# A nanobody on the RNase P protein: side chains at a mixed polar and greasy site

Target, the ribonuclease P protein component from Planctomycetales (possibly one domain of it): MRYGIGNHQRLRKPAEFRRVYDGRVRAGDDRLLVFGLPNDSSVTRFGLSVSRKHGNSVTRSQIKRRLREGFRLTQHELPVGWDLILIPRQGVIANTAEYAKSIRKLAAKLPRKI

Starting binder, a 125-residue nanobody: QVQLVESGGGSVQAGGSLRLSCAASGNTSSLRIMGWFRQGPGKEREGVASINIRSGETYYTDSVKGRFTISQDNAKNTIYLQMNSLKPEDTAMYFCAGLGLIDSSSGYRKPEYYWGRGTQVTVSS

The two are predicted to dock like this:
């Protein structure tokens, strides 16, 4: 079992994001909106959607680090073989532990929302 | 295209059991997740249970945990819902649903949803 995050766990291509969005399977809370779609593998992957609406470059980098670490801490608790997109809510200050809690809770809802 | 056909519904007294089946046909290799939804009289449709076809992982809504079990037979392209300890509140039309990934002419895989016609489950007190 790997405990880190490798590039194979990241969504990068625009088509990968579009496919997940087109599935319209999503769940959200006060901190985070998560879209998800089953993929063709046993590896759960994630992508980040953090735009200028979330703040300046320093703020965006901080949010991305917290989301990546939140995913890393929870990855073995998530549904197997899903592509996830993590979208932080605007105007919310959240730490890594709070994002991890949201990721765990919201990802668990996705398989029932098909 | 994928077709989903449910069977196994019926009437039973509270405390009883029923087993639903959903057979998939057509382009079944495209399916990634299948599951059961239900809609009771005057209520919104709600998810009941689902299974990831490739991983075998199962998911349940809280109201059925410990009473219902979803399973699959990949050789038959069929999923099942074993419903034990049935309650009058479980009375509903039960629908099989599936999500597949279909190659499209635009070159990306498109998610597509499939629904069965439903099978009635009635639980009398």
């Amino acid at each position: 079992m790997r405990y880190g995050i490798g590039n194979h766990q990241r969504l990068r291509k625009p088509a990968e994001f579009r496919r997940v969005y087109d599935g319209r399977v999503r769940a959200g809370d006060d901190r985070l909106l998560v879209f998800g779609l089953p993929n063709d593998s046993s590896v759960t992957r994630f992508g980040l959607s953090v735009s200028r609406k979330h703040g300046n470059s320093v703020t965006r980098s901080q949010i991305k680090r917290r989301l990546r670490e939140g995913f890393r801490l929870t990855q073995h608790e998530l549904p197997v073989g899903w592509d996830l997109i993590l979208i932080p809510r605007q105007g919310v200050i959240a730490n890594t532990a709070e994002y991890a809690k949201s990721i765990r809770k919201l990802a668990a809802k996705l398989p029932r929302k098909i | 295209q994928v077709q989903l056909v449910e069977s196994g519904g019926g009437s039973v007294q509270a405390g009883g059991s029923l087993r639903l089946s959903c057979a998939a046909s057509g382009n079944t290799s495209s399916l990634r997740i299948m599951g059961w939804f239900r809609q009771g009289p005057g209520k919104e449709r709600e998810g009941v249970a689902s299974i990831n076809i490739r991983s075998g992982e199962t998911y349940y809504t809280d109201s059925v945990k410990g009473r219902f079990t979803i399973s699959q037979d990949n050789a038959k392209n069929t999923i099942y819902l074993q419903m034990n300890s049935l309650k009058p509140e479980d009375t509903a039309m039960y629908f099989c649903a599936g999500l597949g990934l279909i190659d499209s002419s635009s070159g990306y895989r498109k998610p597509e949803y499939y629904w069965g016609r439903g099978t009635q489950v009635t639980v009398s007190s």

In bacteria, this protein partners the catalytic RNA that trims the leader from precursor tRNA. Both chains are numbered sequentially along the sequences shown. No experiment stands behind these pages: structures and binding effects alike are computed.

The site combines several surfaces. Target helix residues R18, R19 and D22 offer charge, with G23 beside them. L37 and P38 form a greasy strand edge that runs into the loop residues N39 and D40. Across the site lie P79, V80, G81 and W82, and the C-terminal tail brings P111, R112, K113 and I114.

In the starting design, CDR1 places I33 against target P38, P111 and I114, while R32 forms a salt bridge with D40. In CDR2, the side chains of S50, N52, R54 and E57 hydrogen-bond to target backbone, and Y59 lies on P79 and P111. CDR3 brings L99 to P38, L101 to L37, Y108 to the charged helix, and Y113 to G23 and I114. Binder P111, not to be confused with target P111, sits against D22, G23 and L37.

## P111->H

The first mutant swaps CDR3 proline 111 for histidine, and it ranks far worse than the starting design, which remains the running best. The proline touches target D22, G23 and L37. With histidine, the model settles on no reliable placement, so the new contacts are unknown. A likely reason is the loss of proline's compact, rigid ring, which histidine's larger polar ring doesn't reproduce.

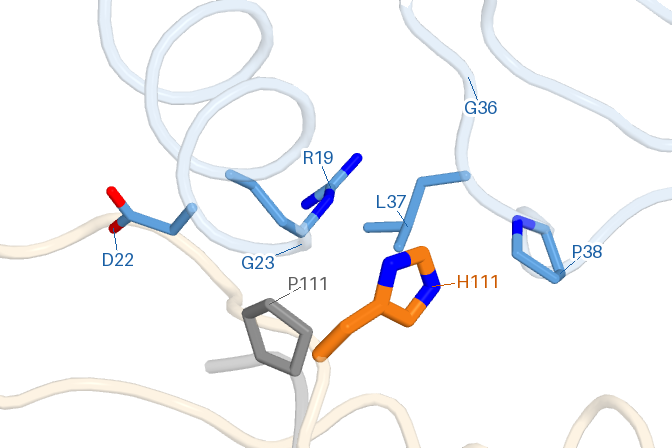
P111->H near target residues R19, D22, G23 and L37, with the old side chain gray, the new one orange and the target blue. These views use one predicted model apiece and draw its polar contacts as dashes; the text follows the consensus of the predictions, so the two can differ.

## R32->I

This swap in CDR1 replaces a charged arginine with greasy isoleucine. The mutant is inferior by the score, and the starting design is kept. R32 rests on target P38 and forms a salt bridge with D40. Isoleucine has no charge to offer D40, which plausibly accounts for the loss, although the mutant's own pose is too uncertain to read.

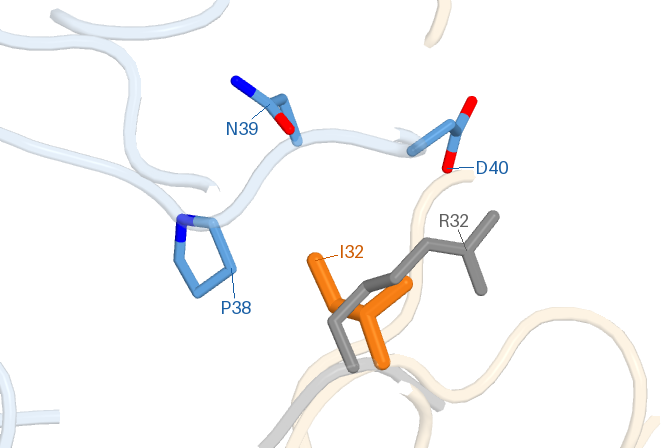
R32->I beside target P38, N39 and D40.

## R32->K + I33->S + P111->L

Two neighbors in CDR1 and the CDR3 proline change together here. The triple mutant is expected to be a much weaker binder, so the running best is unchanged. Lysine keeps the positive charge at 32, serine gives up the greasy contacts of I33 with target P38, P111 and I114, and leucine replaces the proline beside D22, G23 and L37. The interface isn't reliably placed, and the combined result can't be divided among the swaps.

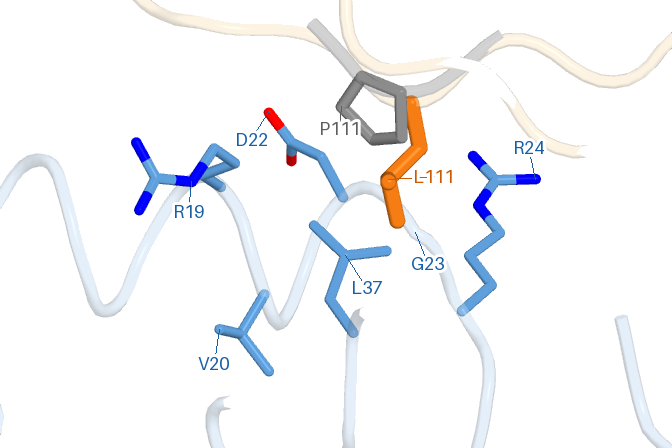
P111->L, one of the three swaps, near target R19, D22, G23 and L37.

## L101->V

Leucine 101, in CDR3, becomes valine, a side chain one carbon shorter. The mutant ranks far better and becomes the running best. Its contacts don't explain the size of that gain. L101 lies on target L37, whereas V101 only grazes L37 and R19. Elsewhere, R32 gives up its salt bridge with D40 but stays in contact with it, R54 reaches S41, and binder K65 comes near the like-charged R112. Perhaps the smaller side chain lets CDR3 settle differently, but that remains a guess.

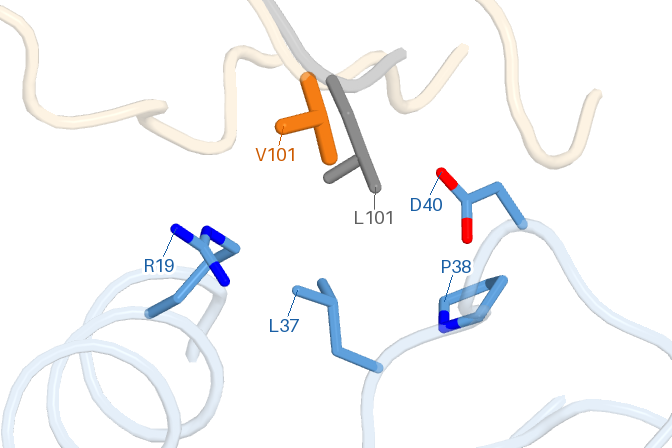
L101->V near target R19, L37, P38 and D40.

## Y59->N + L99->Y + P111->E

One CDR2 swap joins two in CDR3. Together they are predicted to diminish binding severely, and the L101->V design stays in place. In that design, Y59 covers target P79 and P111, L99 meets L37, and binder P111 touches R19, D22 and G23. The mutant swaps a ring for a small polar group, a greasy side chain for a bulkier aromatic one, and proline for a negative charge. With no dependable pose, the share of each is unknown.

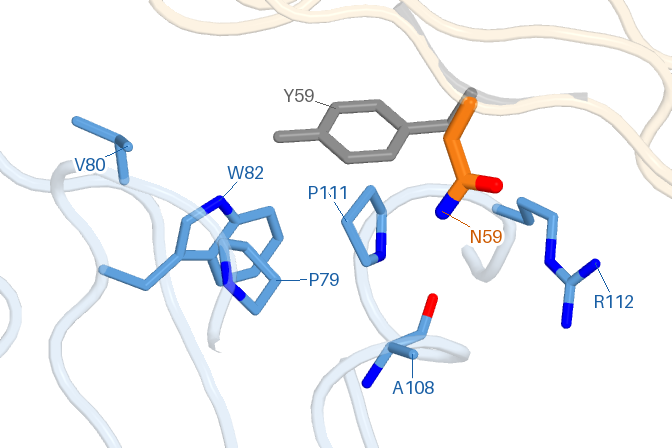
Y59->N, one of the three swaps, near target P79, V80, P111 and R112.

## R54->D + R109->Y + P111->R

This mutant reverses the charge at CDR2 position 54, removes a charge at CDR3 position 109 and adds one at 111. It is predicted to destabilize the complex strongly and isn't carried forward. R54 hydrogen-bonds to the backbone of target D40 and touches S41, so an aspartate there would bring negative charge toward negative charge. That is a plausible handicap, not an isolated cause. R109 contributes through its own backbone, which hydrogen-bonds to R19. The mutant's contacts can't be read.

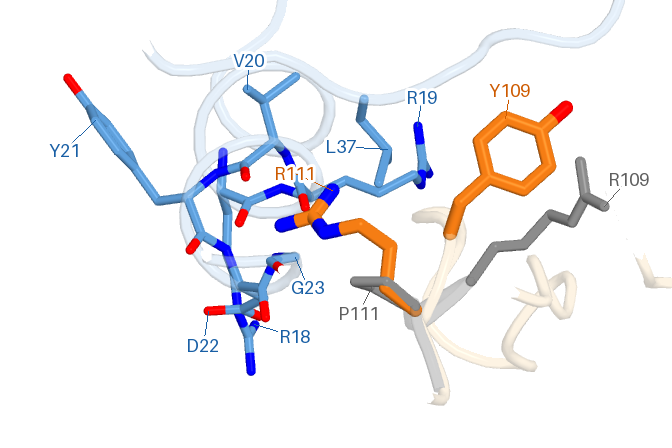
R109->Y and P111->R near target R18, R19, D22 and L37.

## L99->F + R109->W + Y113->F

Three aromatic side chains enter CDR3 at once. The mutant ranks far worse, leaving the running best as it was. L99 rests on target L37, the backbone of R109 hydrogen-bonds to R19, and the side chain of Y113 hydrogen-bonds to the backbone of G23 while touching I114. Phenylalanine keeps the ring at 113 but has no hydroxyl for a hydrogen bond. That may contribute, yet nothing here separates it from the other two swaps, and the pose is unsettled.

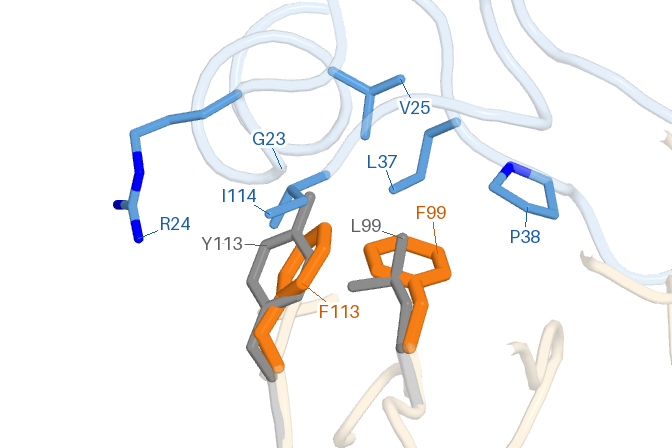
L99->F and Y113->F near target G23, L37, P38 and I114.

## P111->D

Aspartate replaces the CDR3 proline, with no other change. By the score the mutant is far inferior, and the running best holds. The proline touches target R19, D22 and G23. A negative charge might have suited R19, but D22 is negative too, and aspartate lacks proline's rigid ring. Either could matter. The model gives no trustworthy view of the new contacts.

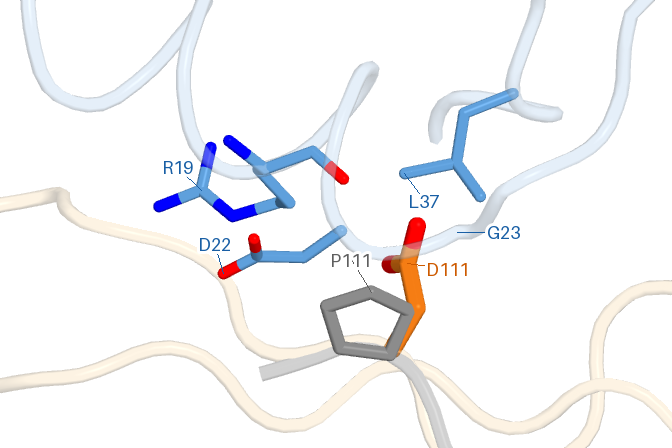
P111->D near target R19, D22, G23 and L37.

## R54->N + Y108->E + R109->I

Here two arginines lose their charge and a tyrosine becomes glutamate. The mutant is expected to be a far weaker binder and is set aside. Y108 is well placed at the target helix: it lies on R18 and R19 and hydrogen-bonds to D22 and to the backbone of both arginines. Glutamate might attract the arginines, but it would also face the negative D22 and has no ring. The other swaps cloud that reading, as does the unresolved pose.

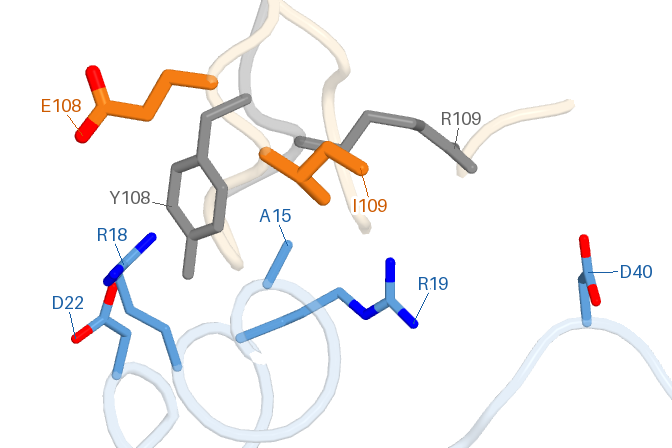
Y108->E and R109->I near target A15, R18, R19, D22 and D40.

## N52->M + Y59->A + S104->T

Two CDR2 swaps, one toward a longer greasy side chain and one toward a very small one, come with a minor change in CDR3. The mutant is predicted to boost binding and becomes the running best. N52 makes only slight contact with the target, whereas M52 lies against P38 and W82, a sensible match of greasy surfaces. A59 gives up P79 but still touches target P111. Residue 104 has no steady target contact before or after. The gain belongs to the trio, since no swap is tested alone.

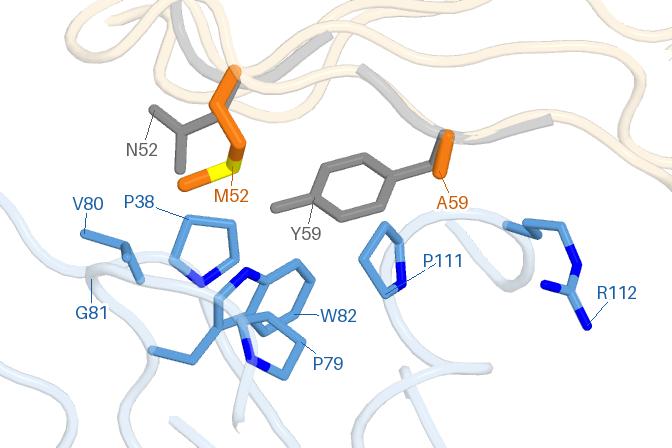
N52->M and Y59->A near target P38, P79, W82 and P111.

## S50->T + Y108->R + P111->Y

Serine 50 gains a methyl group, tyrosine 108 becomes arginine, and proline 111 becomes tyrosine. This mutant is predicted to destabilize the complex greatly, so the running best stands. The side chain of S50 hydrogen-bonds to the backbone of target P111, and Y108 touches R18 and R19 while hydrogen-bonding to D22. Arginine at 108 could pair with D22 but would sit among like charges, a plausible drawback. The new arrangement is unclear, and the effects can't be separated.

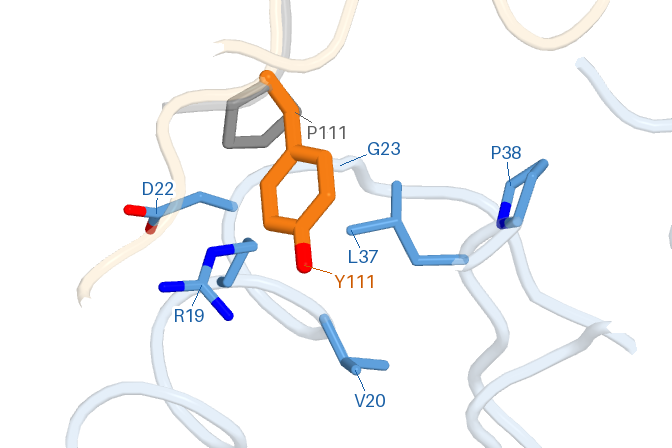
P111->Y, one of the three swaps, near target R19, D22, G23 and L37.

## E57->L

A single CDR2 swap trades a charged glutamate for leucine. The mutant ranks worse and the running best is retained. This time the contacts are legible. The side chain of E57 hydrogen-bonds to the backbone of target V80 and also touches that residue, while L57 shifts to P79. Leucine's side chain can't hydrogen-bond, so the greasy contact it finds probably doesn't repay the lost polar one.

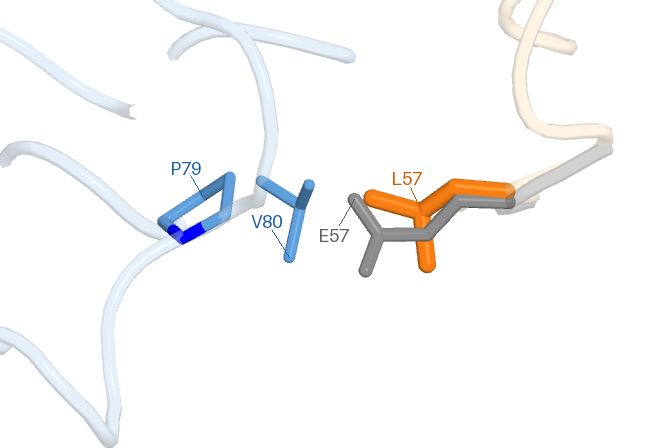
E57->L beside target P79 and V80.

## L99->F

Now the phenylalanine swap at CDR3 position 99 stands alone. It is predicted to diminish binding drastically, and the running best goes on unchanged. L99 sits on target L37. Phenylalanine is also greasy, so hydrophobicity isn't what is missing; its bulkier, flat ring probably fits this spot poorly. The model can't place the mutant reliably enough to confirm it.

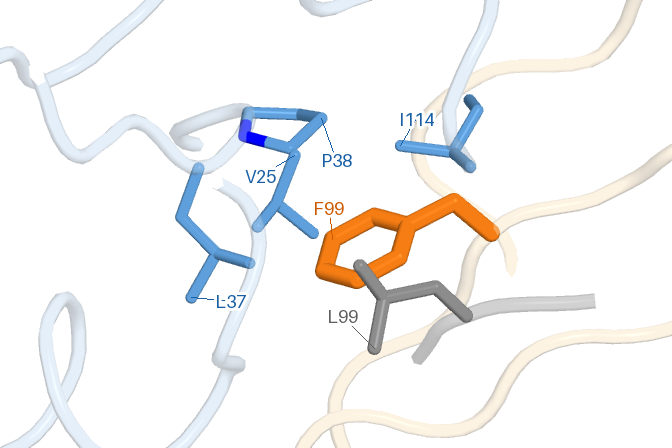
L99->F near target V25, L37, P38 and I114.

## I33->V

Isoleucine 33, in CDR1, is shortened to valine. For so small a swap the effect is large: the mutant ranks far worse, and the running best remains. I33 touches target P38, W82, P111 and I114, while V33 keeps only P38 and I114. L99 picks up a contact with P38, evidently without compensating. The missing carbon probably costs greasy contact at the center of the site.

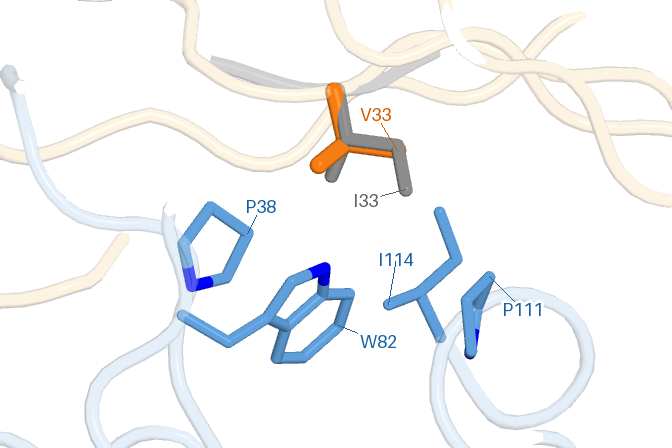
I33->V among target P38, W82, P111 and I114.

## Y113->H

Tyrosine 113, near the end of CDR3, becomes histidine. The mutant is superior by the score and takes over as the running best. H113 preserves both earlier interactions, its side chain hydrogen-bonding to the backbone of target G23 and touching I114. Elsewhere, S50 now touches target P111, the backbone of Y60 hydrogen-bonds to R112, and L99 reaches I114. Histidine is a smaller ring that can still hydrogen-bond, which may let the surroundings close in.

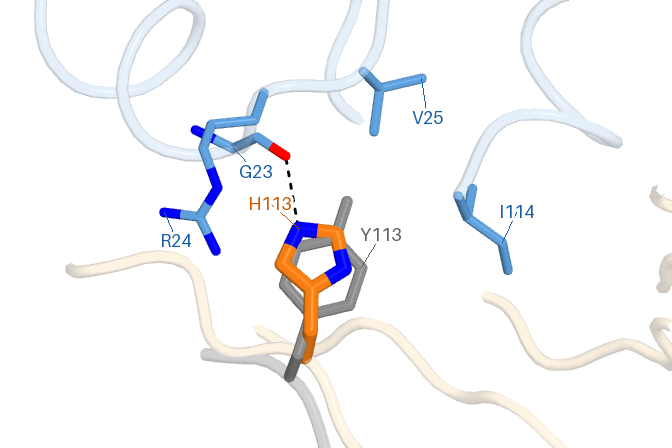
Y113->H near target G23, R24, V25 and I114.

## L99->V

Position 99 is tried once more, with a smaller greasy side chain. The mutant scores about level with the running best, which is kept. L99 touches target L37 and I114; V99 keeps only I114. The backbone hydrogen bond from Y60 to R112 also disappears, as does H113's contact with I114. These losses would suggest a weaker binder, yet the prediction shows no clear change, and the contacts don't say why.

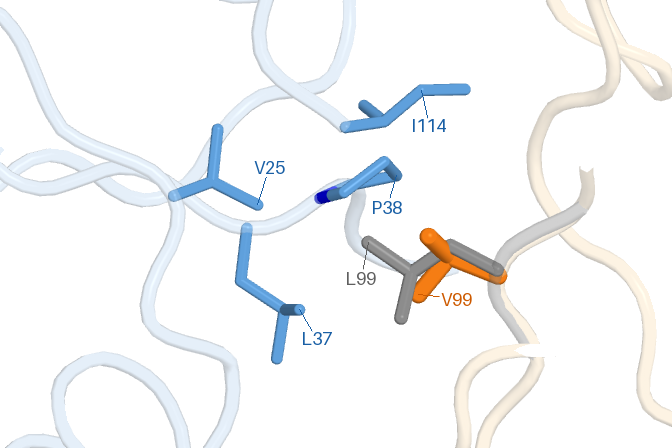
L99->V near target V25, L37, P38 and I114.

## The final design

The overall best is the design reached with Y113->H. It carries N52->M, Y59->A, L101->V, S104->T and Y113->H, and is predicted to bind far more strongly than the starting nanobody.

Final binder: QVQLVESGGGSVQAGGSLRLSCAASGNTSSLRIMGWFRQGPGKEREGVASIMIRSGETAYTDSVKGRFTISQDNAKNTIYLQMNSLKPEDTAMYFCAGLGVIDTSSGYRKPEHYWGRGTQVTVSS

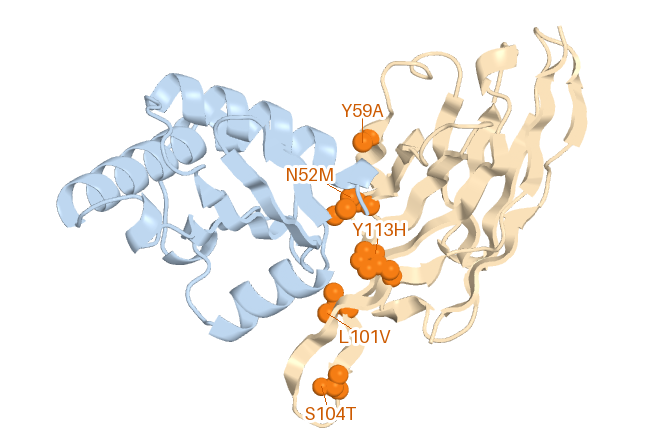
The whole final complex, with the target pale blue, the binder pale orange and the side chains that differ from the start shown as orange spheres.

## What this target wants from a binder

The predictions favor a greasy center with polar anchors around it. At 33, isoleucine bridges target P38, W82, P111 and I114, and even valine falls short. At 99, a medium-sized aliphatic side chain suits L37 and I114: leucine and valine score alike, while phenylalanine alone is heavily penalized. Methionine at 52 adds contact with P38 and W82, and alanine at 59 is tolerated beside it, though their benefit is known only jointly. Valine at 101 is strongly favored over leucine, for reasons the contacts leave open.

Around that center, the predictions favor side chains that hydrogen-bond to target backbone: E57 to V80, S50 to P111 and H113 to G23. Only E57 and H113 have support from single swaps. R32 is worth keeping over isoleucine, and in the final design it hydrogen-bonds to the backbone of P38. Y108 suits the mix of R18, R19 and D22, but its replacements were tested only in company.

The clearest warning concerns binder P111. Histidine and aspartate each fail alone, and every combination that replaces this proline fails too. The predictions favor leaving it in place, avoiding bulky aromatics at 99, and not trading E57's hydrogen bond for grease.